# Reading mutations in a minibinder against a lipoyl-binding domain

The target is a bacterial lipoyl-binding domain-containing protein, or possibly one domain of it.

Target sequence: MKQPIIVPDQIMPKPMPWRNCECMKQPVDLAAKKGTLTWLTEIGETFEKGTVICEGEADKKTVEITAPCSGKLVEKVIDDECVFQAGDILGYIEN

Starting binder sequence: GEIEFERLLREARGNPEDFVDLVDFRLHMLQHRSPGAARRAIRRFLRSGLFARIARRSFRAKVRLERIARRVVRDQ

Here is the predicted structure of the unmutated complex.
């Protein structure tokens, strides 16, 4: 069974020790701000629900995309360094 | 001023994810003072045996370090 990895509308930025401004305390609006993608996982790699499988850079912040379920990455729809936004399918997990 | 990457790995107690976070922080601080120095430091590090060792141990650390490098190189 394949399950899509769907970009959420909002996501809290990854905390950084040197950035403690008000902007870091609010979610990144991925419906308004596009990101650029980095996969942290390879095709065929298995992981548990909640594992960070991608990072993105959006609104000058790092955002972490977590696995919606446990399983294996079987397809990348949006590749490294490509643009993504809310609602996009990044890839598919088989479980 | 110079970033001693081997020291950062010891501070991370050999953990690749913690090492990446320390590298990110130190490059951020150096970049604020001297963007050119930060670019030279990360470029030199990516050619190093230490990077090669980290990259073999952890794909996640490899790609995160490469992303950090792209950010540092672009941020004039």
């Amino acid at each position: 069974m394949k399950q899509p990895i769907i970009v959420p509308d909002q996501i809290m930025p990854k905390p950084m020790p040197w950035r403690n401004c008000e902007c870091m305390k609010q979610p990144v609006d991925l419906a308004a701000k596009k990101g650029t993608l980095t996969w942290l996982t390879e095709i065929g790699e298995t992981f548990e629900k909640g594992t960070v499988i991608c990072e993105g850079e959006a609104d000058k912040k790092t955002v972490e995309i977590t696995a919606p379920c446990s399983g294996k990455l079987v397809e990348k729809v949006i590749d490294d360094e490509c643009v993504f936004q809310a609602g996009d399918i990044l890839g598919y997990i088989e479980n | 001023g110079e970033i001693e990457f081997e020291r950062l790995l010891r501070e991370a107690r050999g953990n690749p994810e913690d090492f990446v976070d320390l590298v990110d922080f130190r490059l951020h601080m150096l970049q604020h003072r001297s963007p050119g120095a930060a670019r030279r430091a990360i470029r030199r590090f990516l050619r190093s045996g230490l990077f090669a060792r980290i990259a073999r141990r952890s794909f996640r650390a490899k790609v995160r370090l490469e992303r950090i490098a792209r950010r540092v190189v672009r941020d004039q």

All structures and outcomes here come from computation, not from experiment.

## 1. F25G+V63K

Does the F25G+V63K mutant hold on to the target more tightly than the starting binder?

Result: Seemingly yes; its predicted grip is far stronger, and it becomes the current lead. In the binder's fifth helix, Val63 rests against target Thr38 and Leu40. Lysine keeps the Thr38 contact and reaches further, forming a hydrogen bond to the backbone of target Trp39 and a salt bridge with target Asp80. Binder Arg67 also gains a hydrogen bond to target Thr62.

In the binder's second helix, Gly25 gives up most of phenylalanine's contact with target Trp18, and binder His28 loses its hydrogen bond to that residue. The lysine is thus the likelier source of the gain, though neither mutation is tested alone.

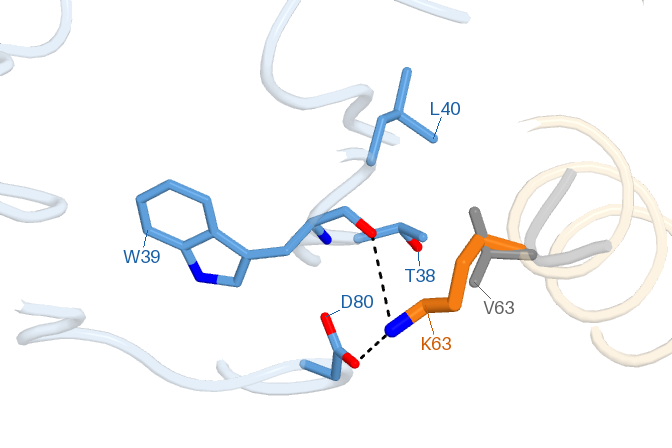
V63K beside target Thr38, Trp39, Leu40 and Asp80, with the old side chain gray, the new one orange and target residues blue. Only one of the repeated predictions is pictured each time, with dashes for its possible hydrogen bonds; the text counts only contacts that most of the models share.

## 2. R64Y

Does R64Y, in the fifth helix, improve binding, or is it a liability?

Result: It is predicted to be a serious liability. Tyrosine still lies against target Leu40 and Glu55, but cannot make arginine's salt bridge to Glu55. The bridge from binder Asp21 to target Lys14 also disappears. Pairing with Glu55 seems to outweigh any repulsion between the arginine and the nearby Lys14.

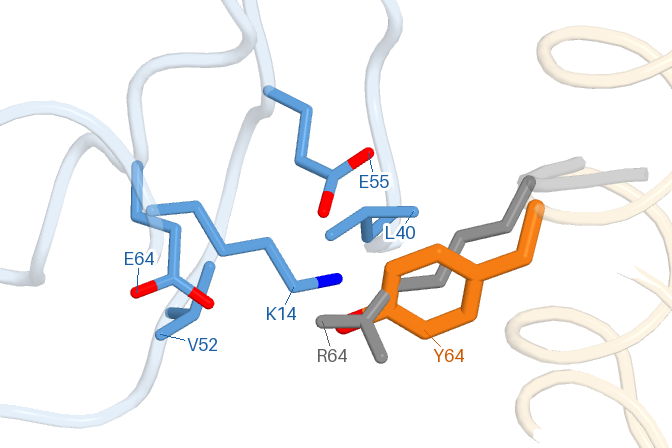
R64Y with target Lys14, Leu40, Val52 and Glu55.

## 3. R60V+K63Q

Would the binder bind better or worse after R60V+K63Q?

Result: Far worse, the prediction suggests. In the current lead, Arg60 hydrogen-bonds to the backbone of target Val52, while binder Lys63 pairs with target Asp80. Both fifth-helix charges are removed, which may explain the drop, but the mutant cannot be placed reliably on the target, so its contacts are unknown.

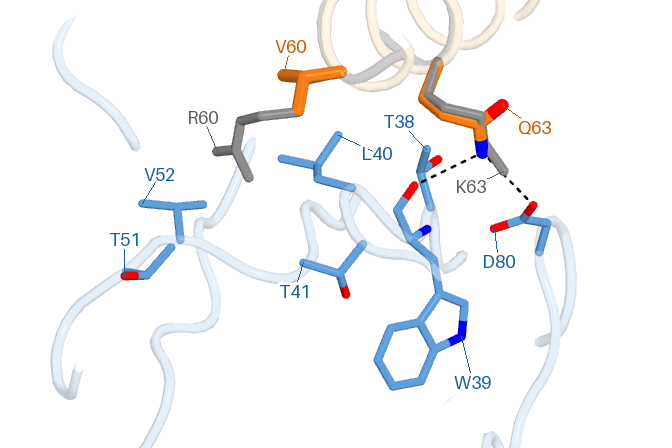
R60V+K63Q with target Thr38, Trp39, Leu40, Val52 and Asp80.

## 4. D24L+R60Q

Is D24L+R60Q a gain-of-affinity pair?

Result: No, it sharply reduces predicted affinity. Binder Leu24, in the second helix, keeps aspartate's contact with target Trp18 and adds one with Met16. Binder Gln60 still touches target Leu40 but misses the Val52 backbone. Binder Arg67 also lets go of target Thr38 and Thr62. These losses apparently outweigh the additions, including a salt bridge from binder Arg71 to target Glu57.

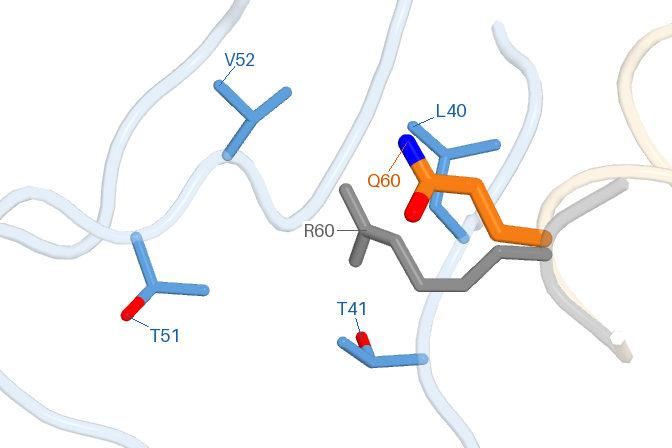
R60Q with target Leu40, Thr41, Thr51 and Val52.

## 5. D24P+F59Y

Does the D24P+F59Y mutant grip the target more tightly?

Result: Seemingly not; its modelled grip loosens greatly. Binder Pro24 still meets target Trp18, and binder Tyr59, in the fifth helix, covers target Leu40, Thr41 and Glu42 as phenylalanine does. Binder Asp21 loses its bridge to target Lys14, while binder Arg71 gains one to target Glu57. The contacts explain little, but proline lacks a backbone hydrogen-bond donor and may disturb the second helix.

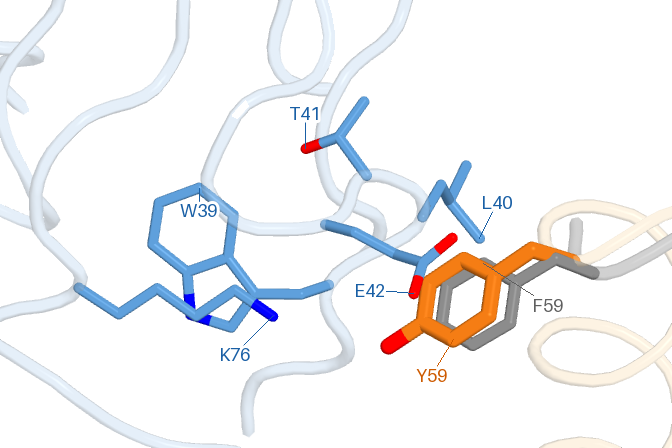
F59Y with target Trp39, Leu40, Thr41 and Glu42.

## 6. D24H+R60K

Does D24H+R60K help binding, or is it a liability?

Result: It is a predicted liability. Binder His24 stays against target Trp18. Binder Lys60 keeps the positive charge and the contact with target Leu40, yet loses the hydrogen bond to Val52, hinting that charge alone cannot replace arginine's longer, forked tip. Elsewhere, binder Arg67 leaves target Thr38 and binder Arg71 pairs with target Glu57.

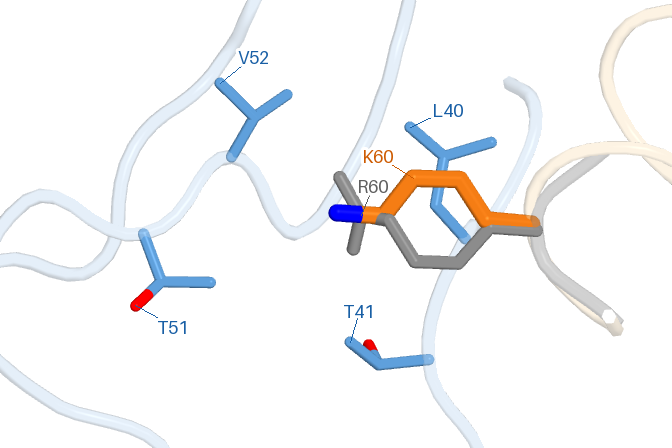
R60K with target Leu40, Thr41, Thr51 and Val52.

## 7. G25Y+H28W

Would binding be better or worse after G25Y+H28W?

Result: Better, by prediction, and both mutations join the current lead. Where binder Gly25 only grazes target Trp18, tyrosine sits against it. Binder Trp28 meets target Trp18 and Arg19, as histidine does, with a larger ring system. More aromatic surface against this target loop plausibly makes up for the lost bridge between binder Asp21 and target Lys14, though the credit cannot be divided between the mutations.

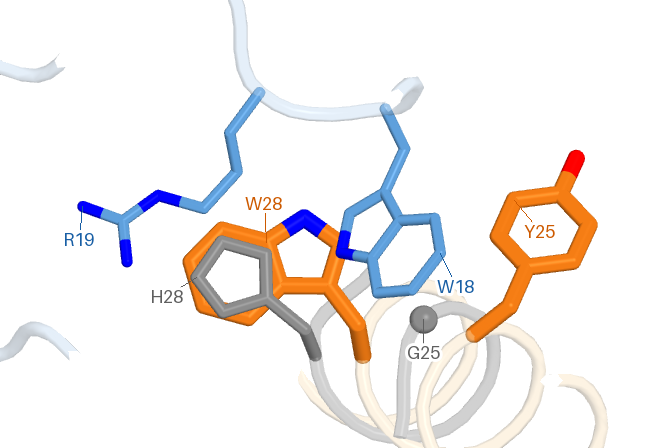
G25Y+H28W with target Trp18 and Arg19.

## 8. R64Y+R70K

Does R64Y+R70K bring a gain in affinity?

Result: No, computed affinity falls steeply. Binder Tyr64 again lacks the salt bridge to target Glu55. Further along the helix, Lys70 preserves arginine's bridge to target Glu81 but not its hydrogen bond to Thr38. Binder Lys63 gains contact with target Trp39 and Leu40, while binder Arg67 nears the like-charged target Lys14. Given mutant 2, R64Y could account for most of the damage.

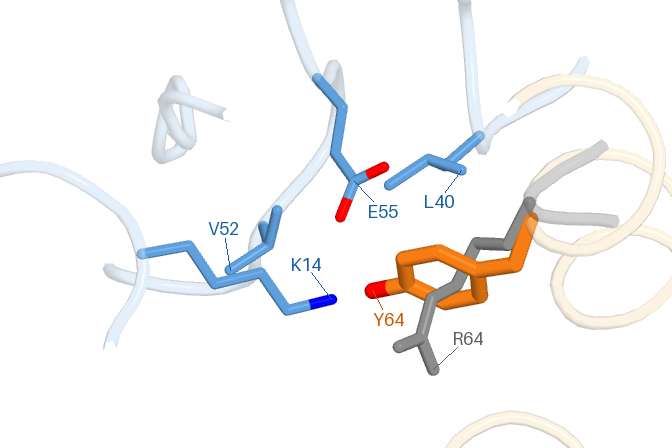
R64Y with target Lys14, Leu40, Val52 and Glu55.

## 9. Y25F+F59Y

Does the Y25F+F59Y mutant hold the target more firmly?

Result: Seemingly not; its predicted grip stays similar, and the current lead stands. Binder Phe25 still lies against target Trp18, and binder Tyr59 against target Leu40, Thr41 and Glu42. At both positions the ring seems to matter more than the hydroxyl. This also points toward proline as the trouble in mutant 5.

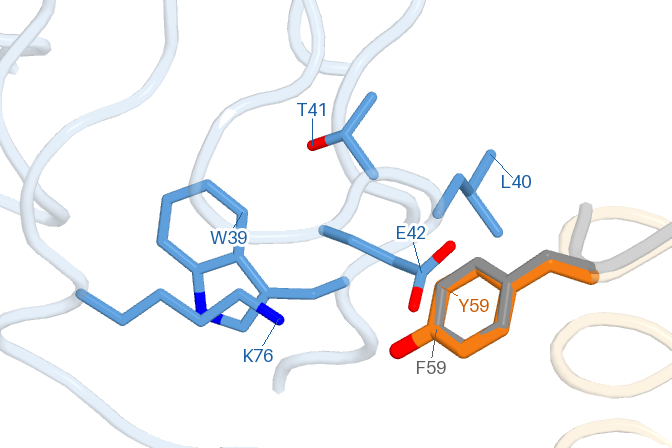
F59Y with target Trp39, Leu40, Thr41 and Glu42.

## 10. W28Y+R67S

Is W28Y+R67S an improvement or a liability?

Result: It is a liability for modelled binding. Binder Tyr28 retains the contacts with target Trp18 and Arg19. In the fifth helix, Arg67 forms salt bridges with target Glu55 and Glu57 and a hydrogen bond with Thr62, all on strands. The short, neutral serine reaches only target Thr38, and binder Arg64 loses its packing against Glu55. Dismantling this polar network is the likelier cause.

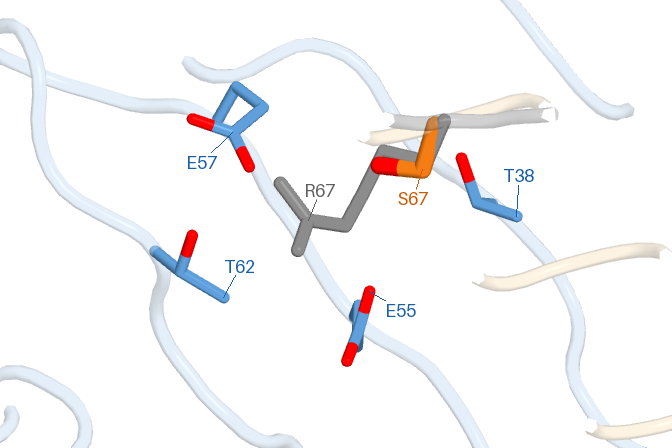
R67S with target Thr38, Glu55, Glu57 and Thr62.

## 11. R60V

Would the binder bind better or worse after R60V alone?

Result: Worse, according to the prediction. Valine preserves the contact with target Leu40, but its hydrocarbon side chain cannot hydrogen-bond to the backbone of target Val52. Glutamine and lysine miss the same bond, so it is probably what sets arginine apart here.

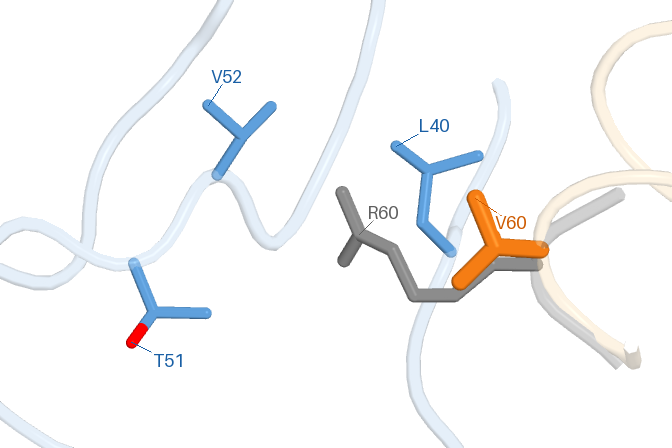
R60V with target Leu40, Thr51 and Val52.

## 12. F59V+R64I

Is F59V+R64I a gain-of-affinity combination?

Result: No, expected affinity is greatly reduced. No dependable bound arrangement emerges, so only the old contacts offer clues. Valine removes the ring that spans target Leu40, Thr41 and Glu42, and isoleucine removes the charge that pairs with target Glu55. Both replacements also branch close to the backbone, which tends to suit a helix less well.

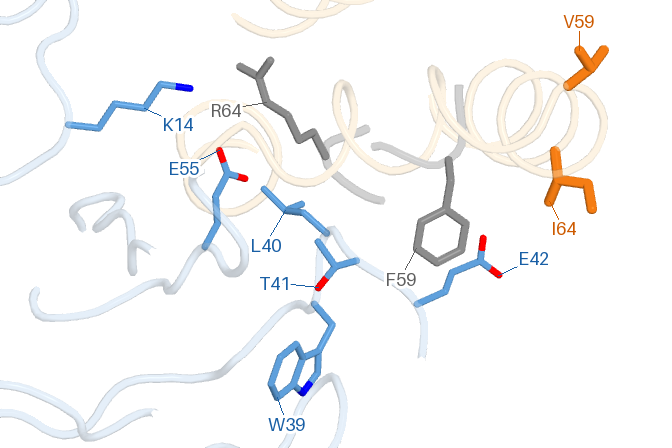
F59V+R64I, laid onto the current lead's pose, with target Lys14, Leu40, Thr41, Glu42 and Glu55.

## 13. D24E

Does the D24E mutant hold on to the target more tightly?

Result: Seemingly yes; predicted binding improves, and this mutant becomes the current lead. Glutamate touches target Trp18 just as aspartate does. The only other change puts binder Arg67 near the positive target Lys14, so the contacts do not explain the gain. Glutamate's extra reach or greater preference for helices may contribute.

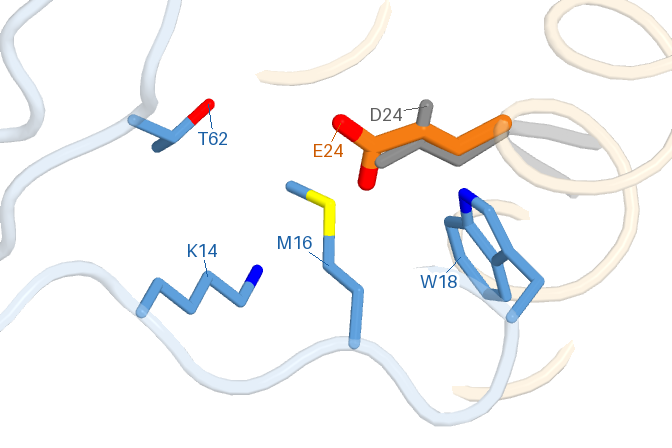
D24E with target Lys14, Met16, Trp18 and Thr62.

## 14. K63M+R70H

Does K63M+R70H improve binding, or is it a liability?

Result: It is computed to be a liability. Binder Met63 keeps lysine's contact with target Thr38 but has no charge for Asp80. Binder His70 trades a salt bridge with target Glu81 for a hydrogen bond and loses the bond to Thr38. Binder Arg67 no longer sits near target Lys14, but that relief apparently cannot offset the missing charge pairs.

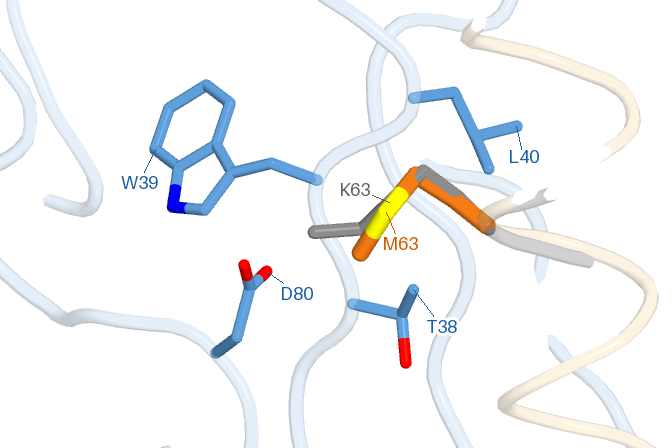
K63M with target Thr38, Trp39, Leu40 and Asp80.

## 15. E4D+W28H

Would the binder fare better or worse after E4D+W28H?

Result: Neither; binding is expected to be similar, so the current lead stays. Binder position 4 lies in a loop and has no lasting contact with the target in either form. Binder His28 loses tryptophan's contact with target Arg19 but stays against Trp18 and adds a hydrogen bond to it, perhaps an even trade.

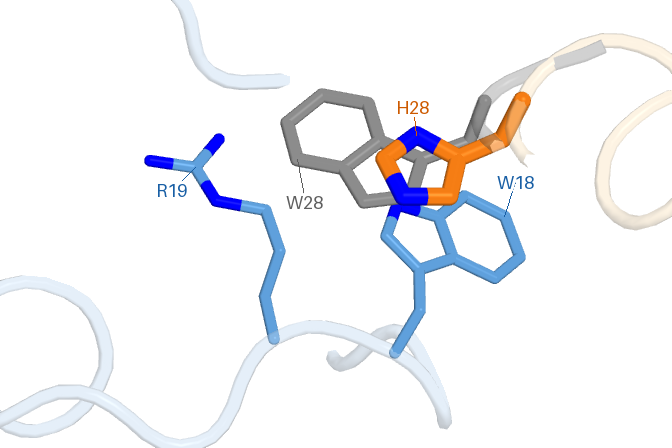
W28H with target Trp18 and Arg19.

## 16. W28Y+F59P

Does W28Y+F59P raise affinity?

Result: No, predicted affinity drops markedly. Binder Tyr28 still meets target Trp18 and Arg19, but binder Pro59 gives up the whole patch of target Leu40, Thr41 and Glu42, and may distort its own helix. Binder Lys63 gains a hydrogen bond to the backbone of target Trp39 while approaching the like-charged target Lys76. The proline is the main suspect.

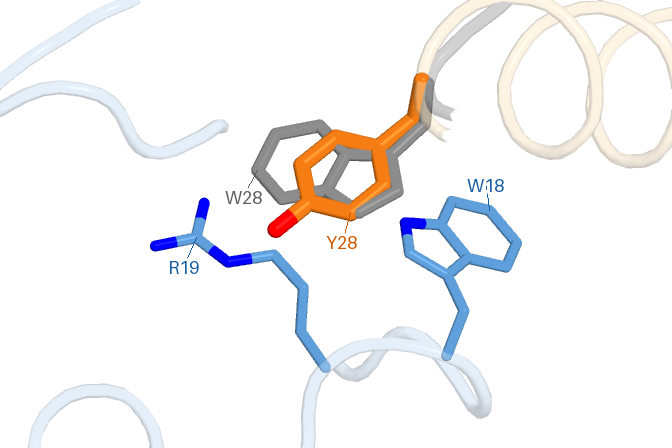
W28Y with target Trp18 and Arg19.

## 17. W28Y+R43E

Does the W28Y+R43E mutant take a tighter hold of the target?

Result: Seemingly not; its modelled grip is about the same, and neither mutation is kept. Binder Tyr28 preserves the contacts with target Trp18 and Arg19, while position 43, in the binder's third helix, makes no consistent contact with either charge. Tyrosine thus appears tolerated at 28, strengthening the case against R67S in mutant 10 and F59P in mutant 16.

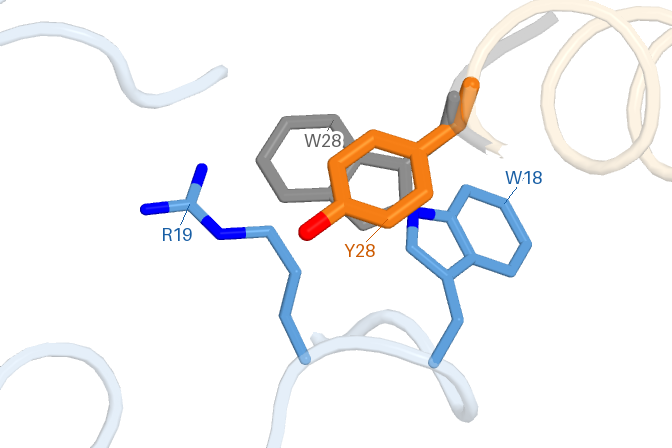
W28Y with target Trp18 and Arg19.

## 18. R64Y+R71Y

Does R64Y+R71Y strengthen binding, or is it a liability?

Result: It is predicted to be a major liability. Binder Tyr64 and Tyr71, both in the fifth helix, touch target Glu55 and Glu57 respectively, but neither can replace arginine's salt bridge. Binder Arg67 also loses its packing against target Glu55 and its hold on Thr62. Since R64Y is very costly alone, the share due to R71Y is unclear.

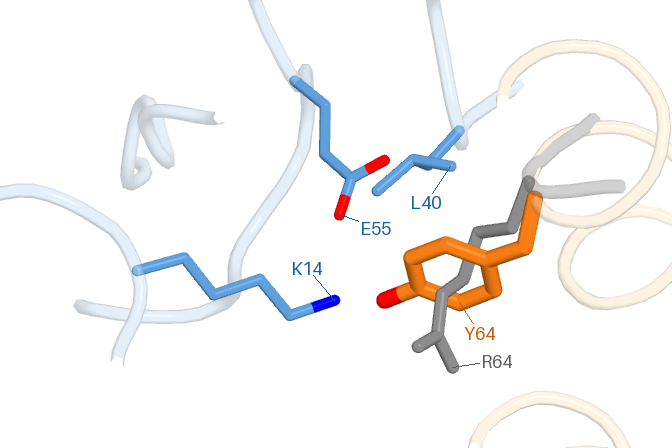
R64Y with target Lys14, Leu40 and Glu55.

## What this target wants from a binder

The best design overall is mutant 13, predicted to bind far better than the starting binder, from which it differs by D24E+F25Y+H28W+V63K.

Final binder sequence: GEIEFERLLREARGNPEDFVDLVEYRLWMLQHRSPGAARRAIRRFLRSGLFARIARRSFRAKKRLERIARRVVRDQ

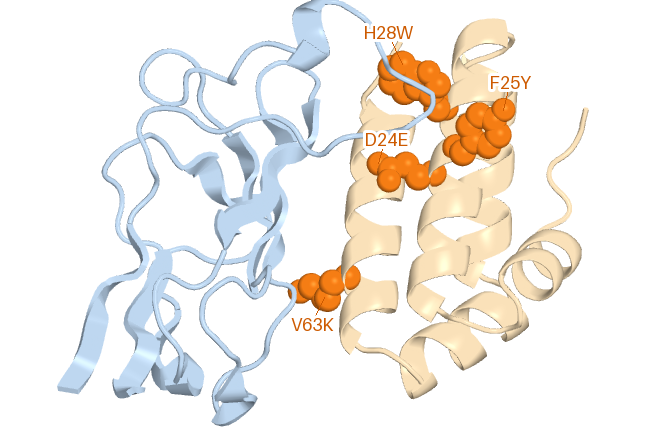
The final complex, with the target pale blue, the binder pale orange and side chains that differ from the start as orange spheres.

The predictions favor long, positive side chains along the binder's fifth helix. Single mutations support Arg64, which pairs with target Glu55, and Arg60, which reaches the backbone of target Val52. Paired mutations suggest keeping Lys63 for target Asp80, Arg67 for target Glu55, Glu57 and Thr62, and, less certainly, Arg70 for target Glu81 and Arg71 for target Glu57. Binder position 59 appears to need phenylalanine or tyrosine to cover target Leu40, Thr41 and Glu42.

On the binder's second helix, the predictions favor surrounding target Trp18 with glutamate at 24 and aromatic rings at 25 and 28. The choice of ring looks flexible: tyrosine or phenylalanine at 25, and tryptophan, tyrosine or histidine at 28.

They disfavor proline in either contacting helix, shorter replacements for binder Arg60, and neutral side chains in place of those that form the fifth helix's salt bridges, even when the replacement still fits against the target.